Side-chain substitutions in a nanobody directed at the toxin RelE

A surface that combines an exposed strand with neighbouring helices poses a mixed chemical problem, because a binder must accommodate backbone groups, charges and nonpolar side chains within a small area. The site examined here, on the addiction module toxin RelE from Coriobacteriaceae, was of this kind, and the binder was a 121-residue nanobody (VHH).

Target sequence: MHRYEILATRRFEDDLDTALSWRLREVGRSSAARLYSTYLSKLDTLETFPLLGGRVEGSEYRCTAIGGYIAVYSVDEAARVVTLMRLFHMSADWRARLLADEIEDRPN

Starting design: QVQLVESGGGMVQPGGSLRLSCAASGFDSDSYYVSWVRRAPGKGPEWVSVIFRSGGVTSYADSVEGRFTISRDNAKNTLYLQMNSLKPEDTALYYCARMARISEGLWRFYWGQGTQVTVSS

Structure prediction before any mutation:
Amino acid sequence: MHRYEILATRRFEDDLDTALSWRLREVGRSSAARLYSTYLSKLDTLETFPLLGGRVEGSEYRCTAIGGYIAVYSVDEAARVVTLMRLFHMSADWRARLLADEIEDRPN
Amino acid sequence: QVQLVESGGGMVQPGGSLRLSCAASGFDSDSYYVSWVRRAPGKGPEWVSVIFRSGGVTSYADSVEGRFTISRDNAKNTLYLQMNSLKPEDTALYYCARMARISEGLWRFYWGQGTQVTVSS
């Protein structure tokens, strides 16, 4: 019915900026644009199907692929909000990084 | 209070030009990225163009490269899309999209309501 609102943490925005900046610098403008395009497409999908990502074991988060990256997000179904938490390169040990960062980034 | 308002659409013949505007109001901080997206009849959203935060680098979808130019006026908080050599395939509802800070540590994704571009003889 109503689409979910998409929010992002500062950490997610920094992760995305790092990924896009690296692509711009090391690969090229087209590579960065493709990642950005895939990211926007995923946001549109999440607005309608927020639960499509698999659950991250040991947490309340979900994850979904965006190009060569894993986006970690939470869903508040009552408020109809998706919050983008982190974006990790697929080859990274991202589960360990997520759990460590969650402890440091946990609000209040 | 927070708004993205697109304007400048209309009907134009193939080969024509249009300049779209997206005025932003109610935002109180920088956005990392601003972009144009379009939705043609019966299709999902298609990314058109983006201004990256890094040095203001711009990029375009292959289908519009060389014909469209994205720009912004930070003083007016307005994003532009100059569209030249328009084709019937460019017919779509055009939106601007951005993440904008709503509080310390939190951003929200916004779409405008869109402006219709129709390219036909």

All structures and outcomes were computed rather than measured, and real binding may differ. Residues were numbered sequentially along each chain, without an antibody numbering scheme.

In the starting model, the binder's CDR3 loop paired with the target strand through backbone hydrogen bonds to I6 and A8, while CDR1, CDR2 and several framework residues met the helices. Each step was made on the best design so far, termed the baseline, and compared with it.

Bearing the G105D substitution in CDR3, the binder of step 1 was predicted to bind the target far more strongly. Glycine had offered only a backbone hydrogen bond to target R10. Aspartate kept it and added a salt bridge, and binder E104 also gained a hydrogen bond to R10. The added polar contacts probably outweighed the packing lost against target L7 and L40. G105D was carried forward.

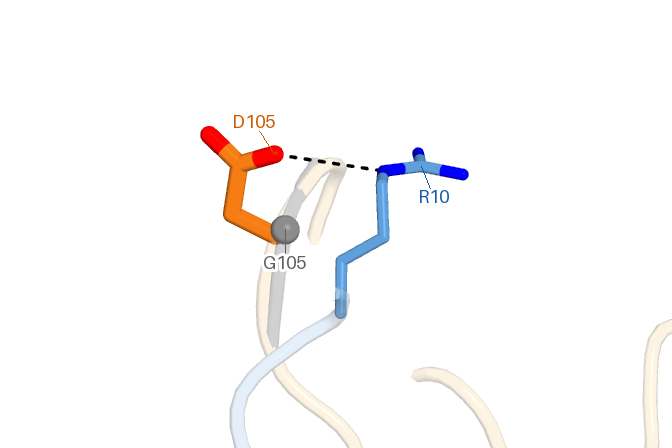
G105D beside target R10, with the old residue in gray, the new one in orange and the target in blue. Each close-up shows one of several predicted models, with close polar atoms joined by dashes; the description keeps to bonds found in a majority of the models.

Taken alone, V57I in CDR2 (step 2) gave a variant expected to bind about as tightly as the baseline. Isoleucine stayed against target R29 and also reached L24, but the extra nonpolar contact brought no evident benefit. Valine was retained.

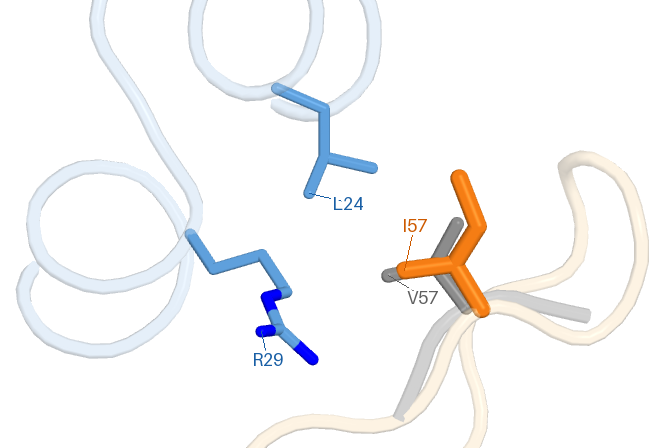
V57I with target L24 and R29.

Step 3 combined W107F and F109W in CDR3, and of the two designs, the better predicted binder was the baseline. Both new rings kept their predecessors' target partners: R10 and E13 at position 107, and I6, L40 and L43 at position 109. Binder D105 lost its salt bridge to R10, but the contacts did not reveal which substitution was responsible for the decline.

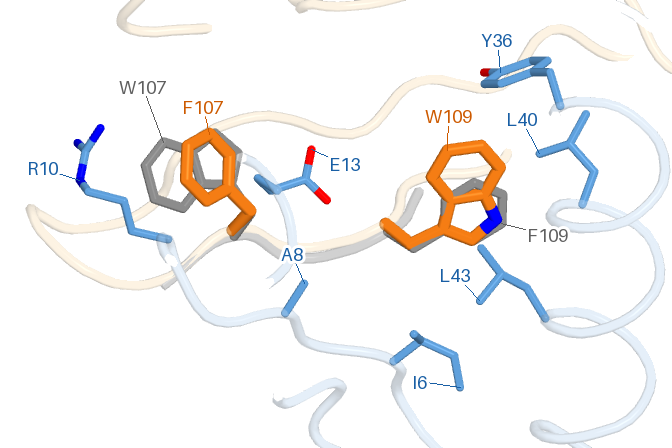
W107F and F109W with target I6, A8, R10, E13, Y36, L40 and L43.

In step 4, modelled binding by the CDR3 variant carrying M99V and R108W trailed far behind the baseline. Methionine had rested against target A8 and E13, whereas the shorter valine only grazed E13. Tryptophan lay against target E5 and L7 but could not replace arginine's salt bridge to E5. Either loss could have contributed, and neither substitution was kept.

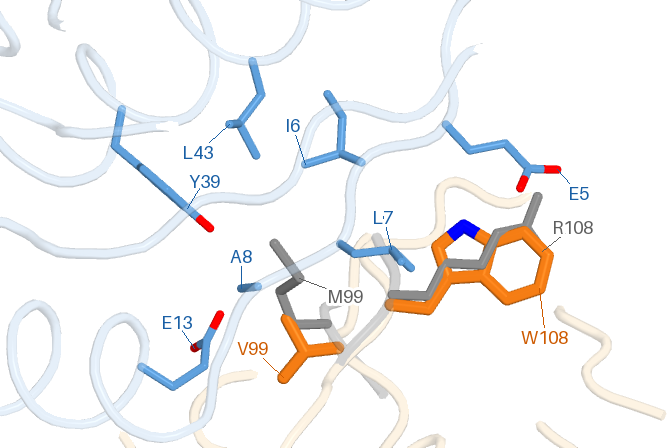
M99V and R108W among target residues including E5, L7, A8 and E13.

Put simply, S54L in CDR2 with W107M in CDR3 (step 5) loosened the predicted hold on the target. Serine had brushed target S21 and L24, and leucine found no stable partner. Methionine preserved the backbone bond to target A8 but no longer covered R10. Hydrogen bonds from binder Y32 to target D14 and from binder T58 to target R29 also disappeared, suggesting a wider disturbance. The pair was discarded.

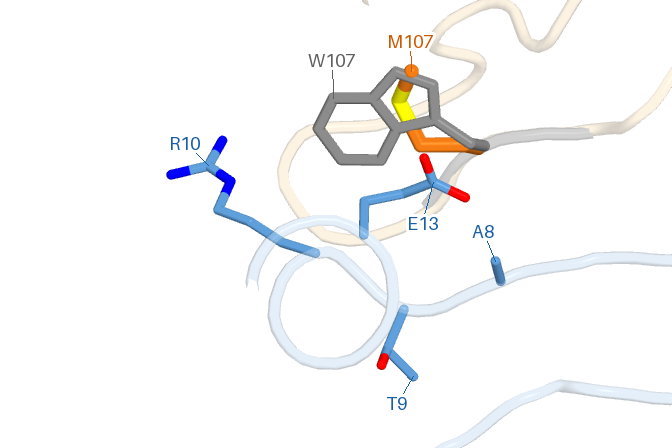
W107M with target A8, T9, R10 and E13.

With Y32R in CDR1 and V57F in CDR2, the binder of step 6 was predicted to bind more strongly. Arginine turned tyrosine's hydrogen bond with target D14 into a salt bridge and bonded to the backbone of E13. A cation plausibly suited this acidic stretch of helix, despite the nearby target R10. At position 57, contact shifted from target R29 to the nonpolar L24. The contributions were not separated, and both substitutions entered the baseline.

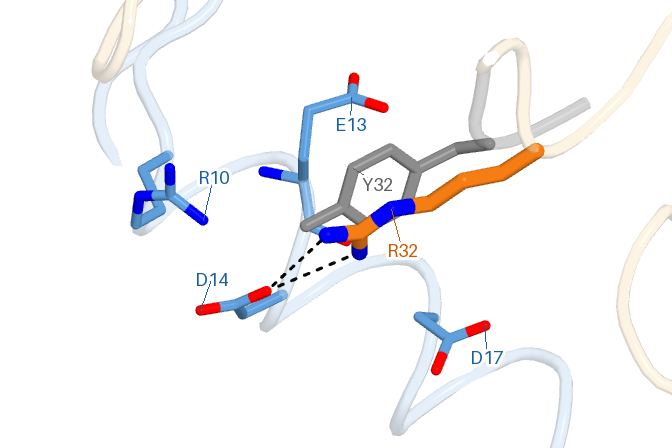
Y32R with target R10, E13, D14 and D17.

On its own, R108V in CDR3 (step 7) was expected to bind less tightly than the baseline. Valine still touched E5 and L7 on the target strand, but the salt bridge to E5 was gone, and binder L106 lost contact with target T9. A short, branched side chain may have fitted here less well than a long, flexible one. Arginine stayed.

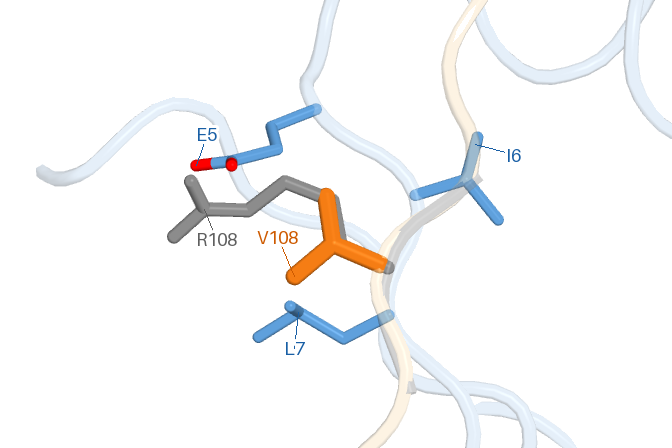
R108V with target E5, I6 and L7.

Step 8 paired R32I in CDR1 with I102L in CDR3, and the baseline was by far the better predicted binder of the two. Isoleucine at position 32 lay against target E13 and D17 without arginine's hydrogen bond or salt bridge. Position 102 only skimmed target L7 in either form, so placing a hydrocarbon against the acidic helix seemed the likelier cause.

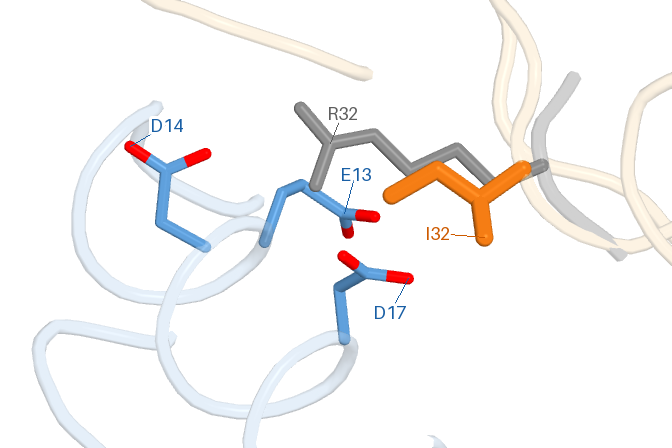
R32I with target E13, D14 and D17.

Computed binding by the R32E variant (step 9) fell far short of the baseline. Glutamate gave up arginine's bonds to target E13 and D14 and made no lasting contact, while binder M99 lost its packing against target A8. Repulsion from the carboxylates of the helix was a reasonable explanation, and arginine was kept.

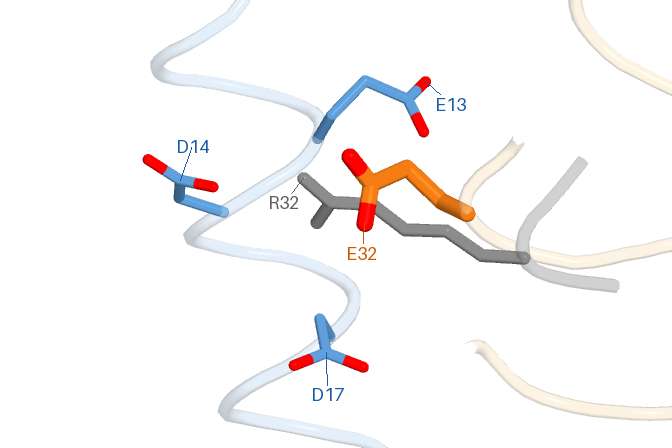
R32E with target E13, D14 and D17.

In plain terms, R32H (step 10) made the binder stick less tightly in the prediction. Histidine rested against target D17 but reproduced neither the salt bridge to D14 nor the bond to the E13 backbone. Being shorter and mostly neutral, it probably lacked the reach and charge for that role. The baseline stood.

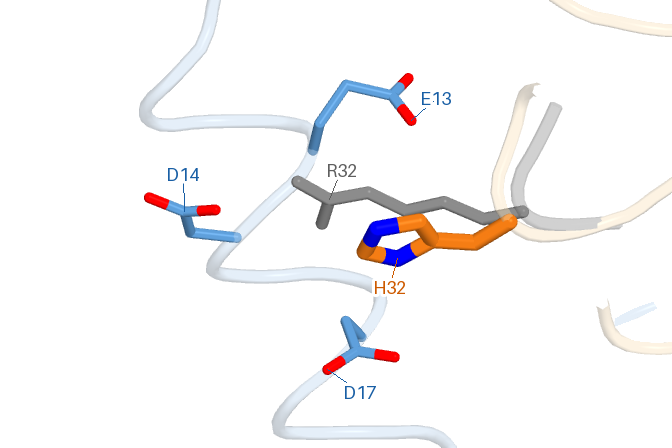
R32H with target E13, D14 and D17.

Carrying D105N in CDR3, the binder of step 11 was predicted to bind with essentially unchanged strength. Asparagine kept the backbone bond to target R10 and replaced the salt bridge with a hydrogen bond. This suggested that a polar partner for R10 was sufficient, even without a negative charge. Aspartate remained in the baseline.

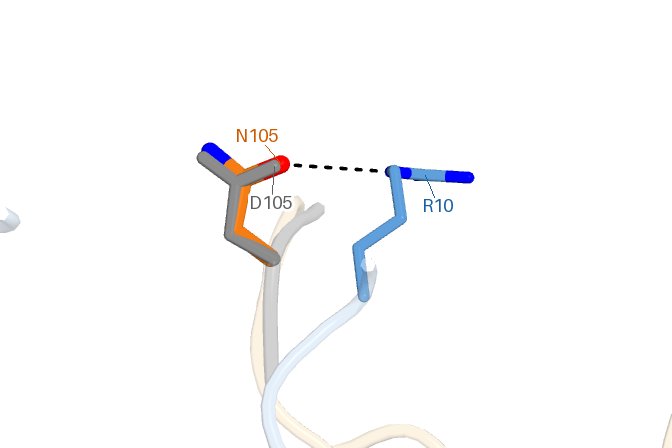
D105N with target R10.

Taken together, R32H and R108H (step 12) gave a variant expected to bind less tightly than the baseline. Binder H32 made only glancing contact with target E13 and D17, and H108 held target E5 through a hydrogen bond in place of a salt bridge. Because R32H had already been unfavorable alone, no separate cost could be assigned to R108H. Neither was adopted.

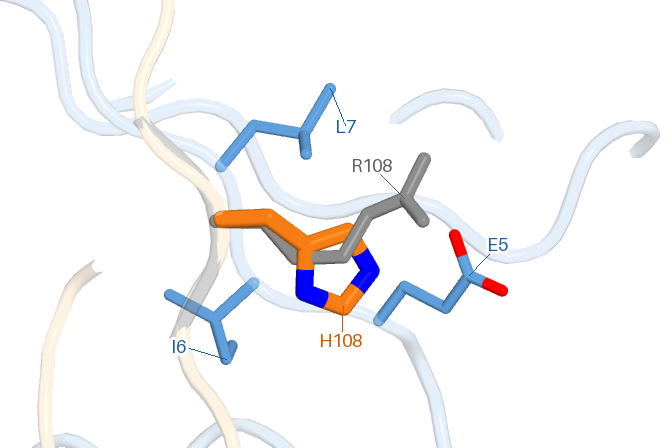
R108H with target E5, I6 and L7.

Between the baseline and the CDR1 variant with R32D and Y33T (step 13), the better modelled binder was the baseline. Aspartate, like glutamate earlier, found no steady partner. Threonine still touched target Y36 but lacked tyrosine's packing against L16 and L20 and its hydrogen bond to D17. A new salt bridge from binder R53 to target D14 apparently did not compensate.

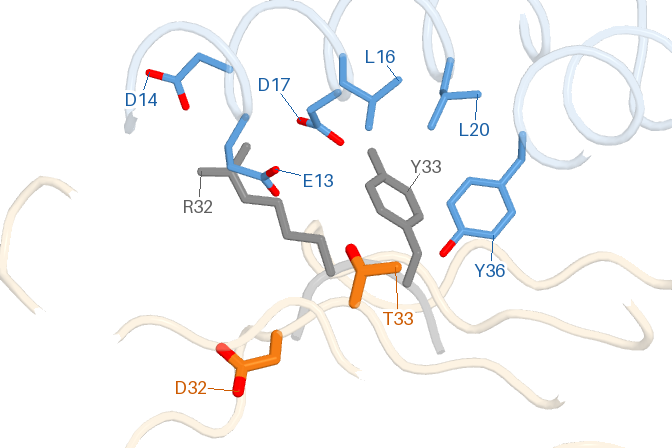
R32D and Y33T with target E13, D14, L16, D17, L20 and Y36.

In step 14, predicted binding by the variant with F52Y in CDR2 and F109L in CDR3 surpassed that of the baseline. Phenylalanine at position 52 had scarcely reached target L24, whereas tyrosine settled against D17, and binder F57 gained contact with target A32. Leucine kept the backbone bond to target I6 and the packing against I6 and L43, although it no longer reached L40. Better seating of CDR2 or an easier fit for leucine could have explained the gain. Both were carried forward.

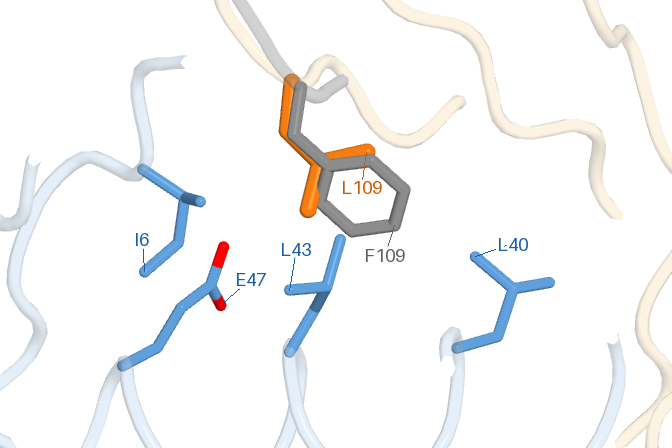
F109L with target I6, L40, L43 and E47.

Simply stated, W107Y with R108K in CDR3 (step 15) left the predicted hold much as before. Tyrosine preserved tryptophan's backbone bond to target A8 and its contact with R10, and also touched E13. Lysine reproduced arginine's salt bridge to target E5 and its packing against L7. These conservative exchanges appeared to supply equivalent chemistry, and the baseline was unchanged.

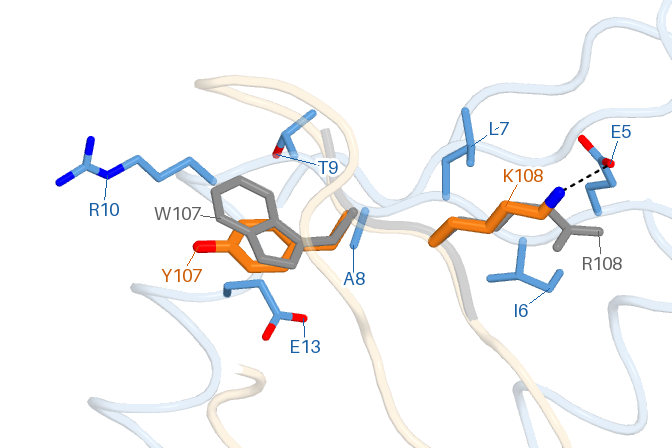
W107Y and R108K with target E5 through R10 and E13.

Bearing I102H and W107K in CDR3, the binder of step 16 was computed to bind about as strongly as the baseline. Histidine met target L7 more fully than isoleucine had. Lysine gave up packing against target R10 for a salt bridge to E13, while the backbone bond to A8 persisted. Gains and losses may have balanced, and the pair was not kept.

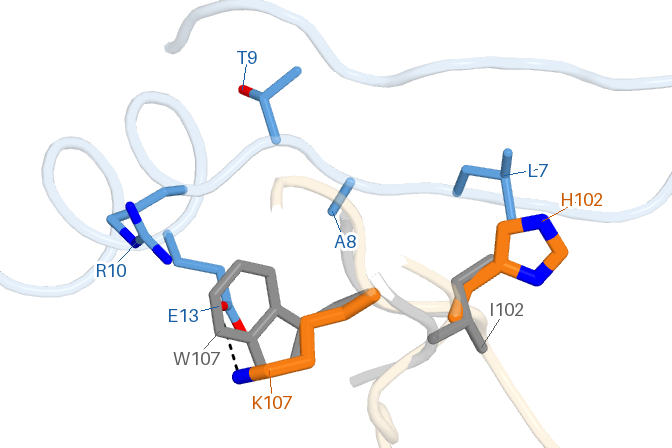
I102H and W107K with target L7, A8, T9, R10 and E13.

Together, V50I in CDR2 and L109M in CDR3 (step 17) were expected to weaken binding relative to the baseline. Position 50 still met target Y36, and position 109 still met I6 and L43, so the local contacts did not explain the result. Elsewhere, binder Y33 and F57 lost packing against target L16 and A32, respectively, and framework contacts around target D44 were rearranged. Both substitutions were dropped.

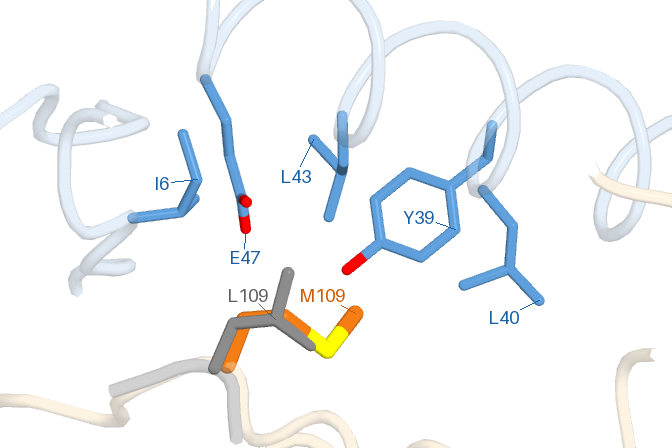
L109M with target I6, Y39, L40, L43 and E47.

Step 18 introduced T58W in CDR2 and R108M in CDR3, and neither variant nor baseline was clearly the better predicted binder. Position 58, formerly at the edge of contact with target R29, now packed against it and formed a backbone hydrogen bond. Methionine stayed against target L7 but lost the salt bridge to E5. The gain may have offset the loss, or a long, flexible side chain may have sufficed at position 108. The baseline was retained.

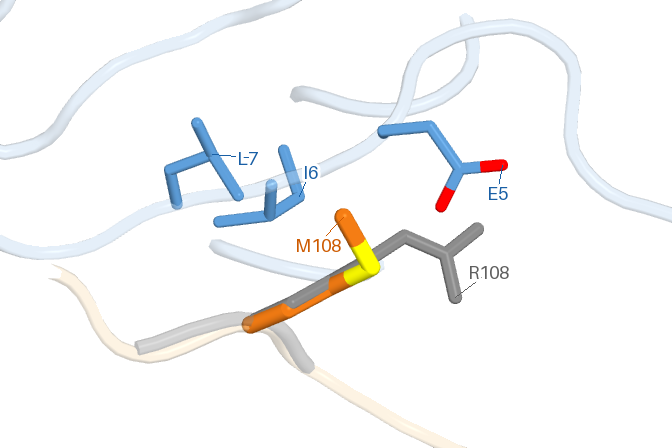
R108M with target E5, I6 and L7.

The best design overall was that of step 14, which carried Y32R, F52Y, V57F, G105D and F109L. It was predicted to bind far better than the starting design, and its interface was modelled with confidence.

Final design: QVQLVESGGGMVQPGGSLRLSCAASGFDSDSRYVSWVRRAPGKGPEWVSVIYRSGGFTSYADSVEGRFTISRDNAKNTLYLQMNSLKPEDTALYYCARMARISEDLWRLYWGQGTQVTVSS

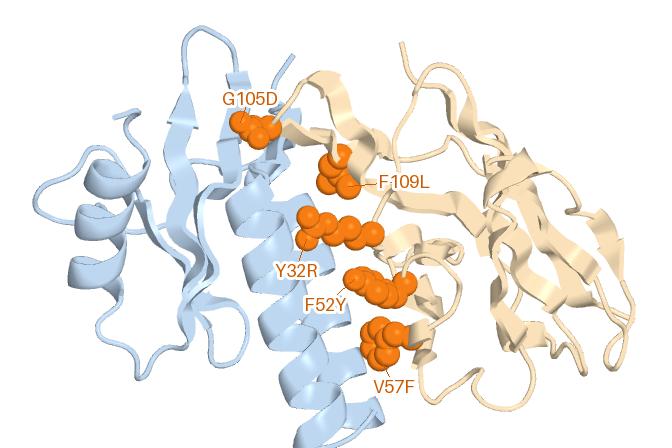
The final complex, with the target in pale blue, the binder in pale orange and the side chains that differ from the start as orange spheres.

Along the target strand, the predictions favored a CDR3 held by backbone hydrogen bonds from binder positions 109, 107 and 105 to target I6, A8 and the adjoining R10. Position 105 did best with a polar partner for R10, either aspartate or asparagine. Leucine at 109 suited target I6 and L43, whereas tryptophan and methionine there appeared only in pairs predicted to bind less well. Position 108 favored a long, flexible side chain over target L7: arginine, or lysine or methionine within paired changes. Position 107 accepted tyrosine or lysine for tryptophan, also within pairs.

On the helices, the predictions favored arginine at binder position 32, facing target E13, D14 and D17, with the aromatic binder residues Y33, Y52 and F57 alongside. Binder S35, W47 and V50 surrounded target Y36, and W111 bonded to target E47. The clearest choices to avoid were acidic residues, isoleucine or histidine at position 32 and valine at 108. Shortening binder Y33 or M99 also looked unfavorable, although neither change was examined alone.